Designing a minibinder for a U2A'/phosphoprotein 32 family protein

A tryptophan sits among the strands of this binding site, with two tyrosines and several glutamates nearby. The target is a U2A'/phosphoprotein 32 family A C-terminal domain-containing protein from Opisthokonta, possibly a single domain of it. Every structure and binding outcome here comes from computation, not experiment.

Target sequence: MLESLEGIEENPKLRVLDISNNKVSSLKGLGGLKELEEVWASYNLIADFGDVEKELKDKENLNTVYFEGNPLQLRGPALYRNKVRLALPQVKQIDATFVRV

Starting binder, 82 residues: QLPLARIRIRFDGFEIVIVLPNGLFDGGVIRIVREFRRALREAARREPDPAARRRRFRRARQEFREDLQSHSRAARRARRLR

Predicted structure:
């Protein structure tokens, strides 16, 4: 299973990254992917909203994220969606549910 | 070190990368990727208006996402029940 995103930055035209069902705990390595639109990271080991914000907030084209099944969601399901919205105000869909205005 | 499958889809100047455990890489995934590639080529060929073509690409990508996630969920369930 994938544990690190090293090397992924070699794809500057990357618009969709699907790493669902792996063992990723850090989003380090996405910093140079300026065209990124979707990150599908369901069922990984991502636990830190600070990491999410640090690596993804500057992705101006990012509109869709999946973090369902990560410690982010499992440790605090009631606040999970709001915390993702605060970290990533540009996204329009979190998991299978669109963000309501 | 567990083996991984990496699928790269390059089309019209953009790229999609999928990284999944080999245990989830099967004939269903191959079919879903093939259908997605076909949908992209059909949209590019049949839709001359750039804005409408981009909407078709986004719809095809959404359907691909839903199909792949549904397939992956079913494959995970089958492994737990074996």
């Amino acid at each position: 299973m994938l544990e690190s995103l090293e090397g992924i930055e070699e794809n500057p035209k990357l618009r969709v990254l699907d790493i669902s069902n792996n063992k990723v705990s850090s989003l380090k390595g996405l910093g140079g992917l300026k065209e990124l639109e979707e990150v599908w990271a369901s069922y990984n080991l991502i636990a830190d909203f600070g990491d999410v914000e640090k690596e993804l907030k500057d992705k101006e084209n990012l509109n869709t994220v999946y973090f369902e099944g990560n410690p982010l969601q499992l440790r605090g399901p009631a606040l999970y969606r709001n915390k993702v919205r605060l970290a990533l105000p540009q996204v329009k869909q979190i998991d299978a549910t669109f963000v309501r205005v | 070190q567990l083996p991984l499958a990496r699928i790269r889809i390059r089309f019209d100047g953009f790229e999609i990368v999928i990284v999944l455990p080999n245990g989830l890489f099967d004939g269903g995934v191959i079919r879903i990727v093939r259908e997605f590639r076909r949908a992209l080529r059909e949209a590019a060929r049949r839709e001359p208006d750039p804005a409408a073509r981009r909407r078709r690409f986004r719809r095809a990508r959404q359907e691909f996402r839903e199909d792949l996630q549904s397939h992956s969920r079913a494959a995970r369930r089958a492994r737990r029940l074996r």

The binder's second strand pairs with the target's backbone from Arg15 to Asp18, while its second helix lies over the target's Glu38, Trp40 and Tyr66. Each trial mutates the working design, the best binder so far, and is compared with it.

What does V19K do in the binder's second strand? Computed binding goes down sharply. Valine packs against the target's Leu2 and makes backbone hydrogen bonds with its Asp18 and Asn22, but with lysine no reliable pose emerges. A charged side chain probably suits this hydrophobic spot poorly.

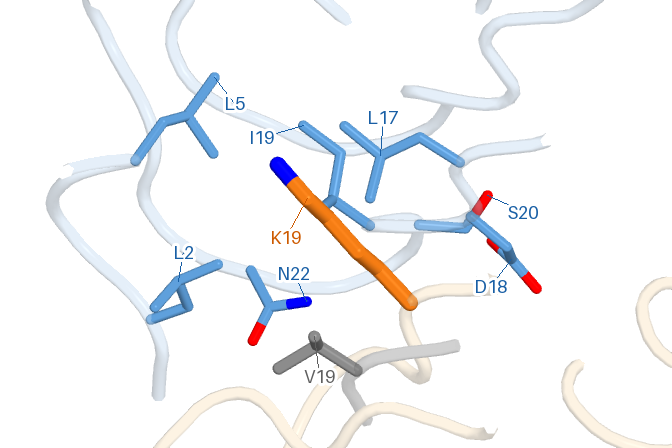
V19K, overlaid on the earlier pose near the target's Leu2, Asp18 and Asn22, with the old side chain gray, the new one orange and target residues blue. In every panel, a dashed line is a polar contact in that particular model; some don't hold up in repeat predictions, and the text doesn't count them.

How does E15K fare, earlier in the same strand? The calculation strongly disfavors it. Glutamate rests against the target's Asn11 and Leu14 and pairs with the backbone of its Arg15. The lysine variant cannot be placed with confidence, so the cause is unclear.

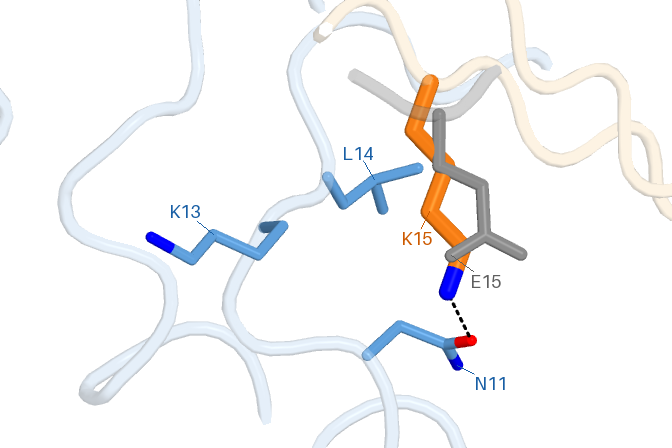
E15K beside the target's Asn11, Lys13 and Leu14.

What happens with G13N and R76E together? Computed binding goes down. The binder's loop residue Gly13 grazes the target's Lys13 and Arg15, and its helical Arg76 leans on the target's Tyr43. The variant has no dependable pose, and neither mutation can be singled out.

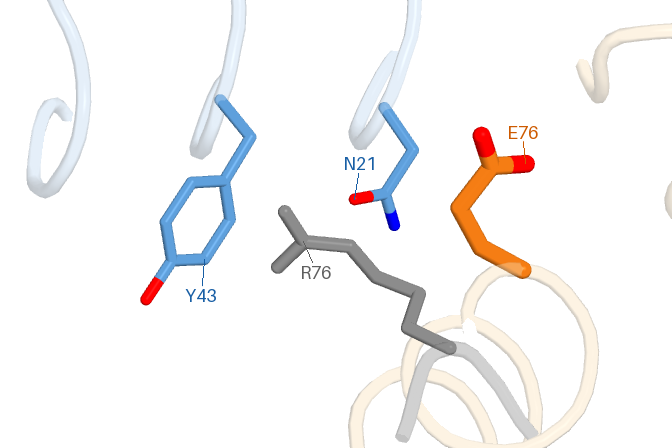
R76E near the target's Asn21 and Tyr43.

What about Q62R, in the second helix? The calculation favors it. Glutamine has no lasting contact with the target, whereas the longer arginine just reaches the target's Phe98. So faint a touch hardly explains the gain. Q62R enters the working design.

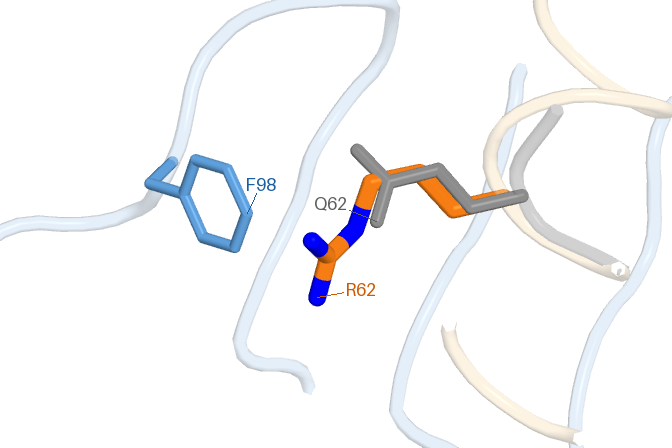
Q62R and the target's Phe98.

How does the pair Q1S and V19I compare? Computed binding goes up by a wide margin, and both are kept. Neither residue at the binder's position 1 holds a contact. Isoleucine retains valine's packing on the target's Leu2 and its backbone bonds, while the binder's Arg76 loses a contact with the target's Asn21. The extra carbon may fill the space better, but the pair shares the credit.

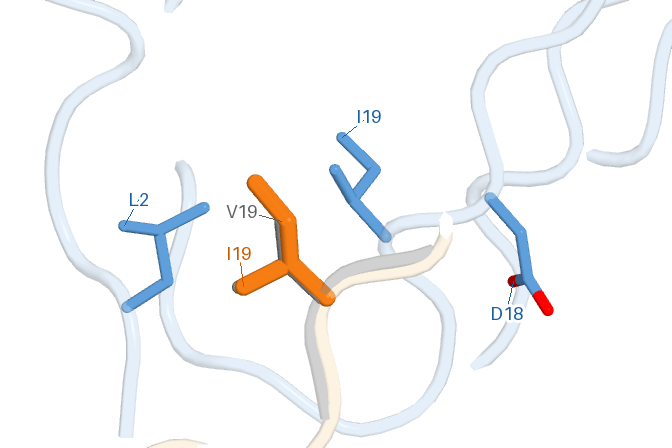
V19I with the target's Leu2, Asp18 and Ile19.

What follows from E15S? It is disfavored by the calculation. Serine preserves the backbone bonds that glutamate now makes with the target's Lys13 and Arg15, but gives up the packing on its Leu14. Reach may matter here, although the long lysine shows that it is not sufficient.

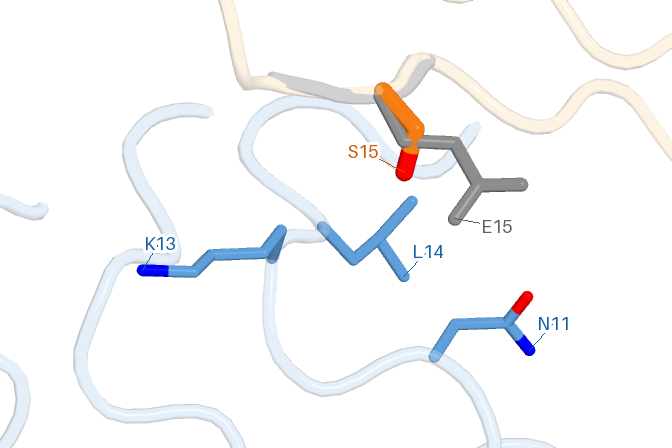
E15S near the target's Asn11, Lys13 and Leu14.

What is the effect of F14A, in the second strand? Computed binding is about unchanged. Alanine lies against the target's Arg15 as phenylalanine does, which suggests the ring adds little. The working design keeps phenylalanine.

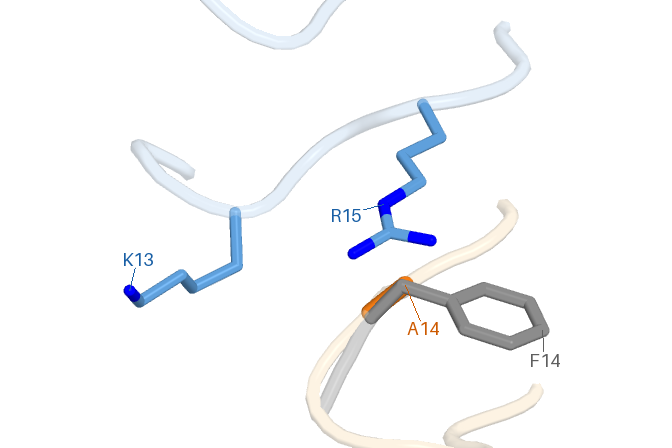
F14A next to the target's Lys13 and Arg15.

And L20V, farther along that strand? The calculation has no real preference. Leucine only brushes the target's Asn22 and valine makes no steady contact, so there seems little to lose. A new hydrogen bond from the binder's Ser72 to the target's Asn21 brings no net gain, and leucine stays.

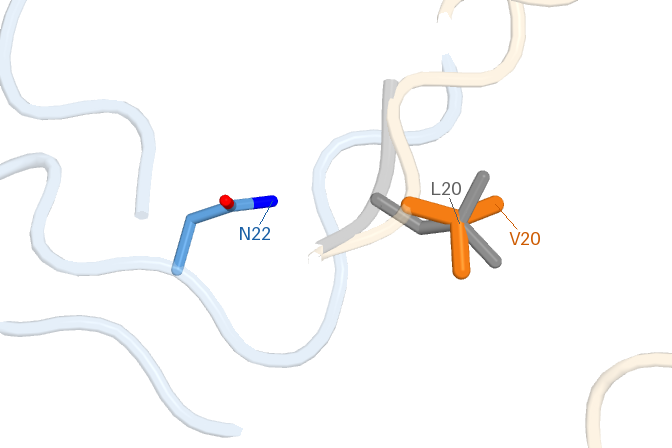
L20V and the target's Asn22.

Where does F14M leave the design? Computed binding holds level. Methionine also packs against the target's Arg15, so aromatic, small and flexible side chains all appear acceptable here. The mutation is not adopted.

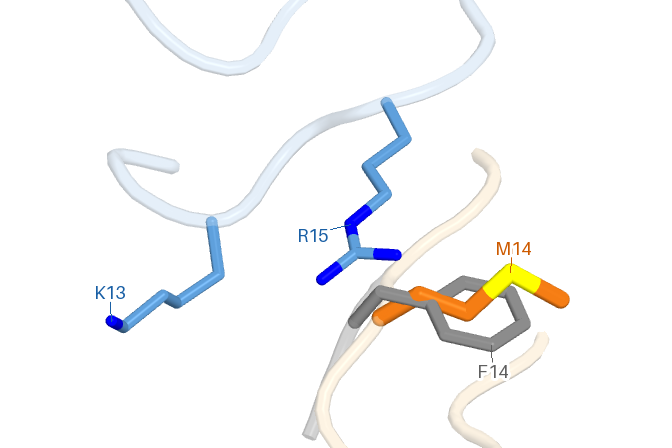
F14M next to the target's Lys13 and Arg15.

What does L2W do, in the binder's opening loop? Computed binding goes down. Leucine and tryptophan both merely skim the target's Met1, so the larger ring finds no new partner. The contacts leave the drop unexplained.

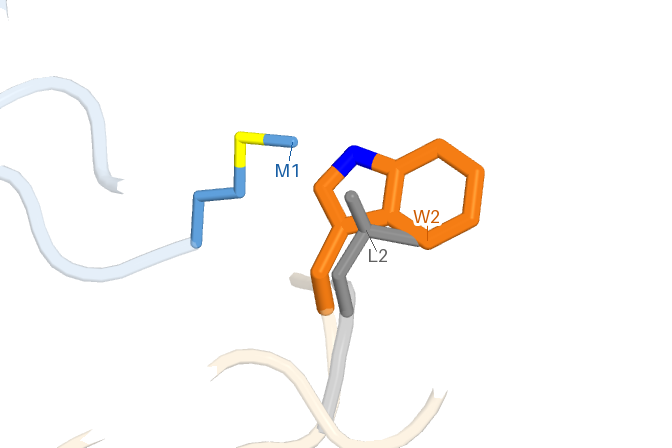
L2W beside the target's Met1.

How is R65S received in the second helix? It is heavily disfavored by the calculation. Arginine forms a salt bridge with the target's Glu38, hydrogen-bonds to its Gln93, and packs on its Trp40, Thr64 and Tyr66. Serine keeps only Trp40, and an added backbone bond from the binder's Glu15 to the target's Val16 does not compensate. Arginine probably fits because its long stem lies along the rings while its charged tip reaches polar partners.

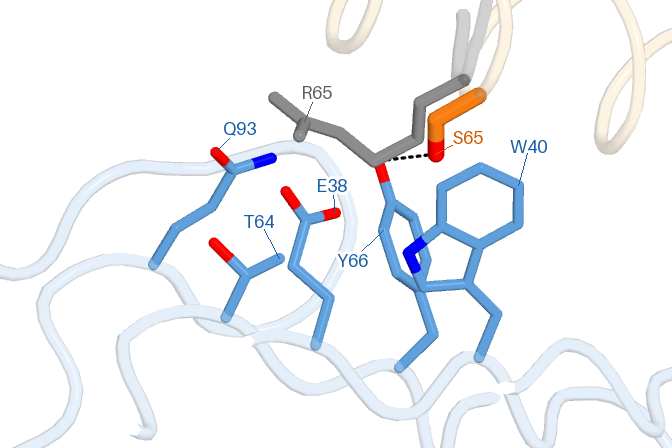
R65S among the target's Glu38, Trp40, Thr64, Tyr66 and Gln93.

What comes of V17N, midway along the second strand? Computed binding goes down. Valine packs on the target's Leu14 and Leu17 and pairs with the backbone of its Val16 and Asp18. Asparagine keeps the pairing and gains a hydrogen bond to the target's Glu9, but loses Leu17. The binder's Arg6 and Arg8 gain bonds to the target's Ile8 and Glu9, respectively, while the binder's Glu15 comes close to the like-charged Glu9 and loses its backbone bond to the target's Lys13. New polar bonds apparently cannot repay the lost packing and the repulsion.

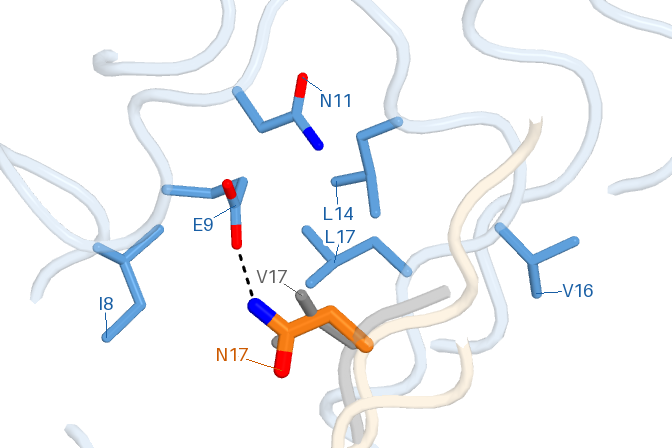
V17N near the target's Glu9, Leu14, Val16 and Leu17.

What does R76Y do, late in the second helix? The calculation favors it, and it joins the working design. Tyrosine packs on the target's Tyr43, as arginine does. In addition, the binder's Leu68 and Gln69 now meet the target's Trp40, and its Ser72 gains a hydrogen bond to the target's Asn21 involving the backbone. Ring-to-ring packing may seat the whole helix more snugly.

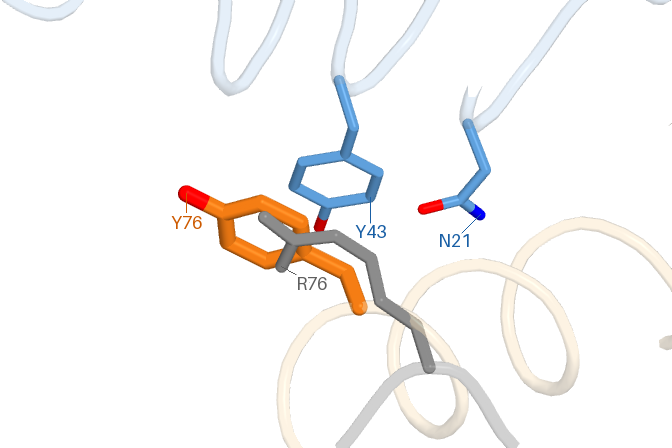
R76Y with the target's Asn21 and Tyr43.

What about S72A, one helical turn earlier? Computed binding goes down. Serine's hydrogen bond with the target's Asn21 gives way to a faint touch, and the binder's Gln69 leaves the target's Trp40. The hydroxyl likely helps hold the helix in position.

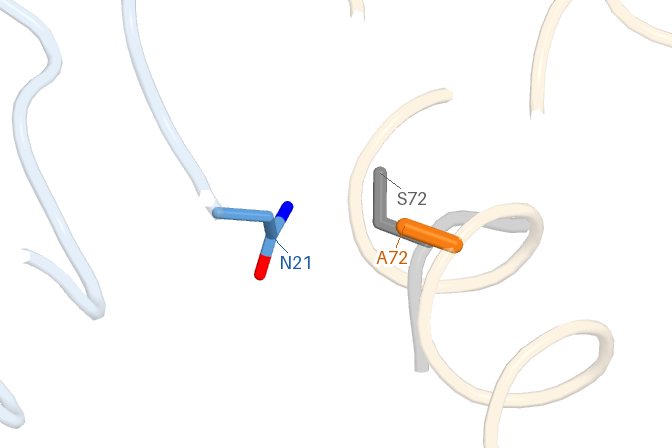
S72A by the target's Asn21, with the old binder overlaid on the new pose.

How does E15R fare in the second strand? Computed binding stays about the same, and glutamate remains. Arginine keeps the backbone pairing and the packing on the target's Leu14. It gains a hydrogen bond to the target's Asn11 as the binder's Arg8 loses one, perhaps an even trade. Positive charge alone therefore cannot explain the lysine result.

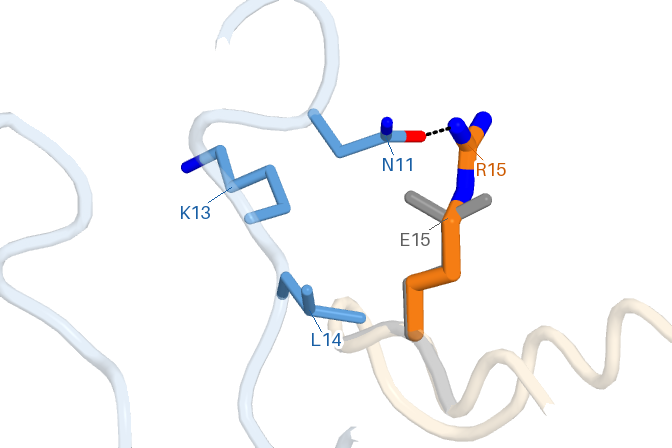
E15R near the target's Asn11, Lys13 and Leu14.

What is the outcome of V17L? Computed binding goes up, and the mutation is kept. Leucine retains valine's backbone bonds and its packing on the target's Leu14 and Leu17. The binder's Gly13 gains a backbone hydrogen bond to the target's Arg15, and its Glu15 trades a backbone bond with the target's Lys13 for one with Val16. A larger hydrophobic side chain plausibly fits the leucine patch better and adjusts how the strands meet.

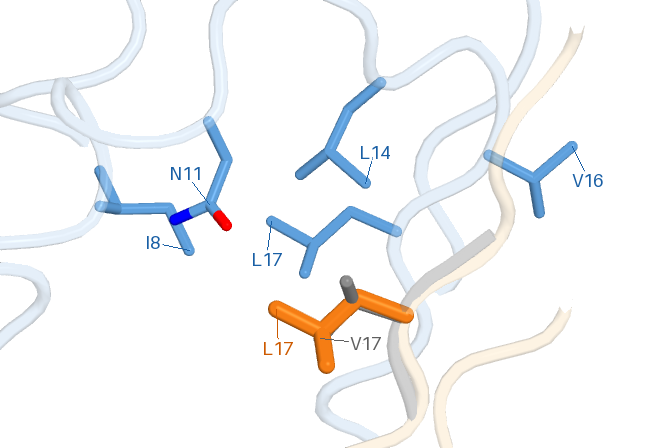
V17L among the target's Ile8, Leu14, Val16 and Leu17.

The best design overall carries Q1S, V17L, V19I, Q62R and R76Y. Its interface is confidently modelled, and the calculation favors it strongly over the start.

Final sequence: SLPLARIRIRFDGFEILIILPNGLFDGGVIRIVREFRRALREAARREPDPAARRRRFRRARREFREDLQSHSRAAYRARRLR

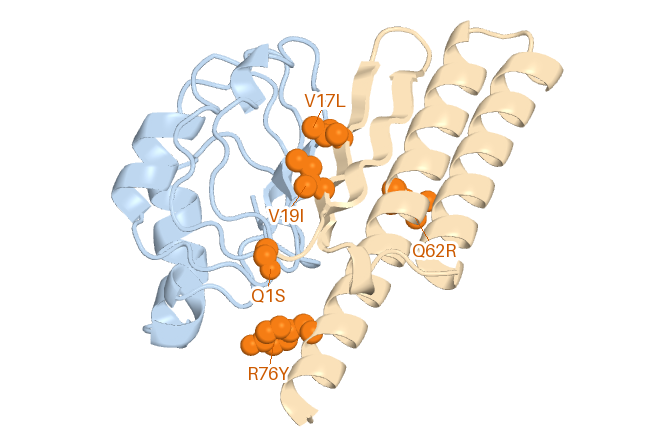
The final complex, with the target pale blue, the binder pale orange and the side chains that differ from the start as orange spheres.

Against this target, the predictions favor a strand that pairs with the backbone from Arg15 to Asp18 and offers hydrophobic side chains: leucine at binder position 17 for the target's Leu14 and Leu17, and isoleucine at 19, tested only alongside Q1S, for its Leu2. Binder position 15 accepts glutamate or arginine, while 14 and 20 tolerate the substitutions tried.

On the binder's helix, they favor arginine at 65 for the target's Glu38, Trp40 and Tyr66, serine at 72 for its Asn21, tyrosine at 76 for its Tyr43, and, for less clear reasons, arginine at 62. They argue against lysine at binder position 15 or 19, serine at 15 or 65, asparagine at 17, alanine at 72, tryptophan at 2, and G13N combined with R76E.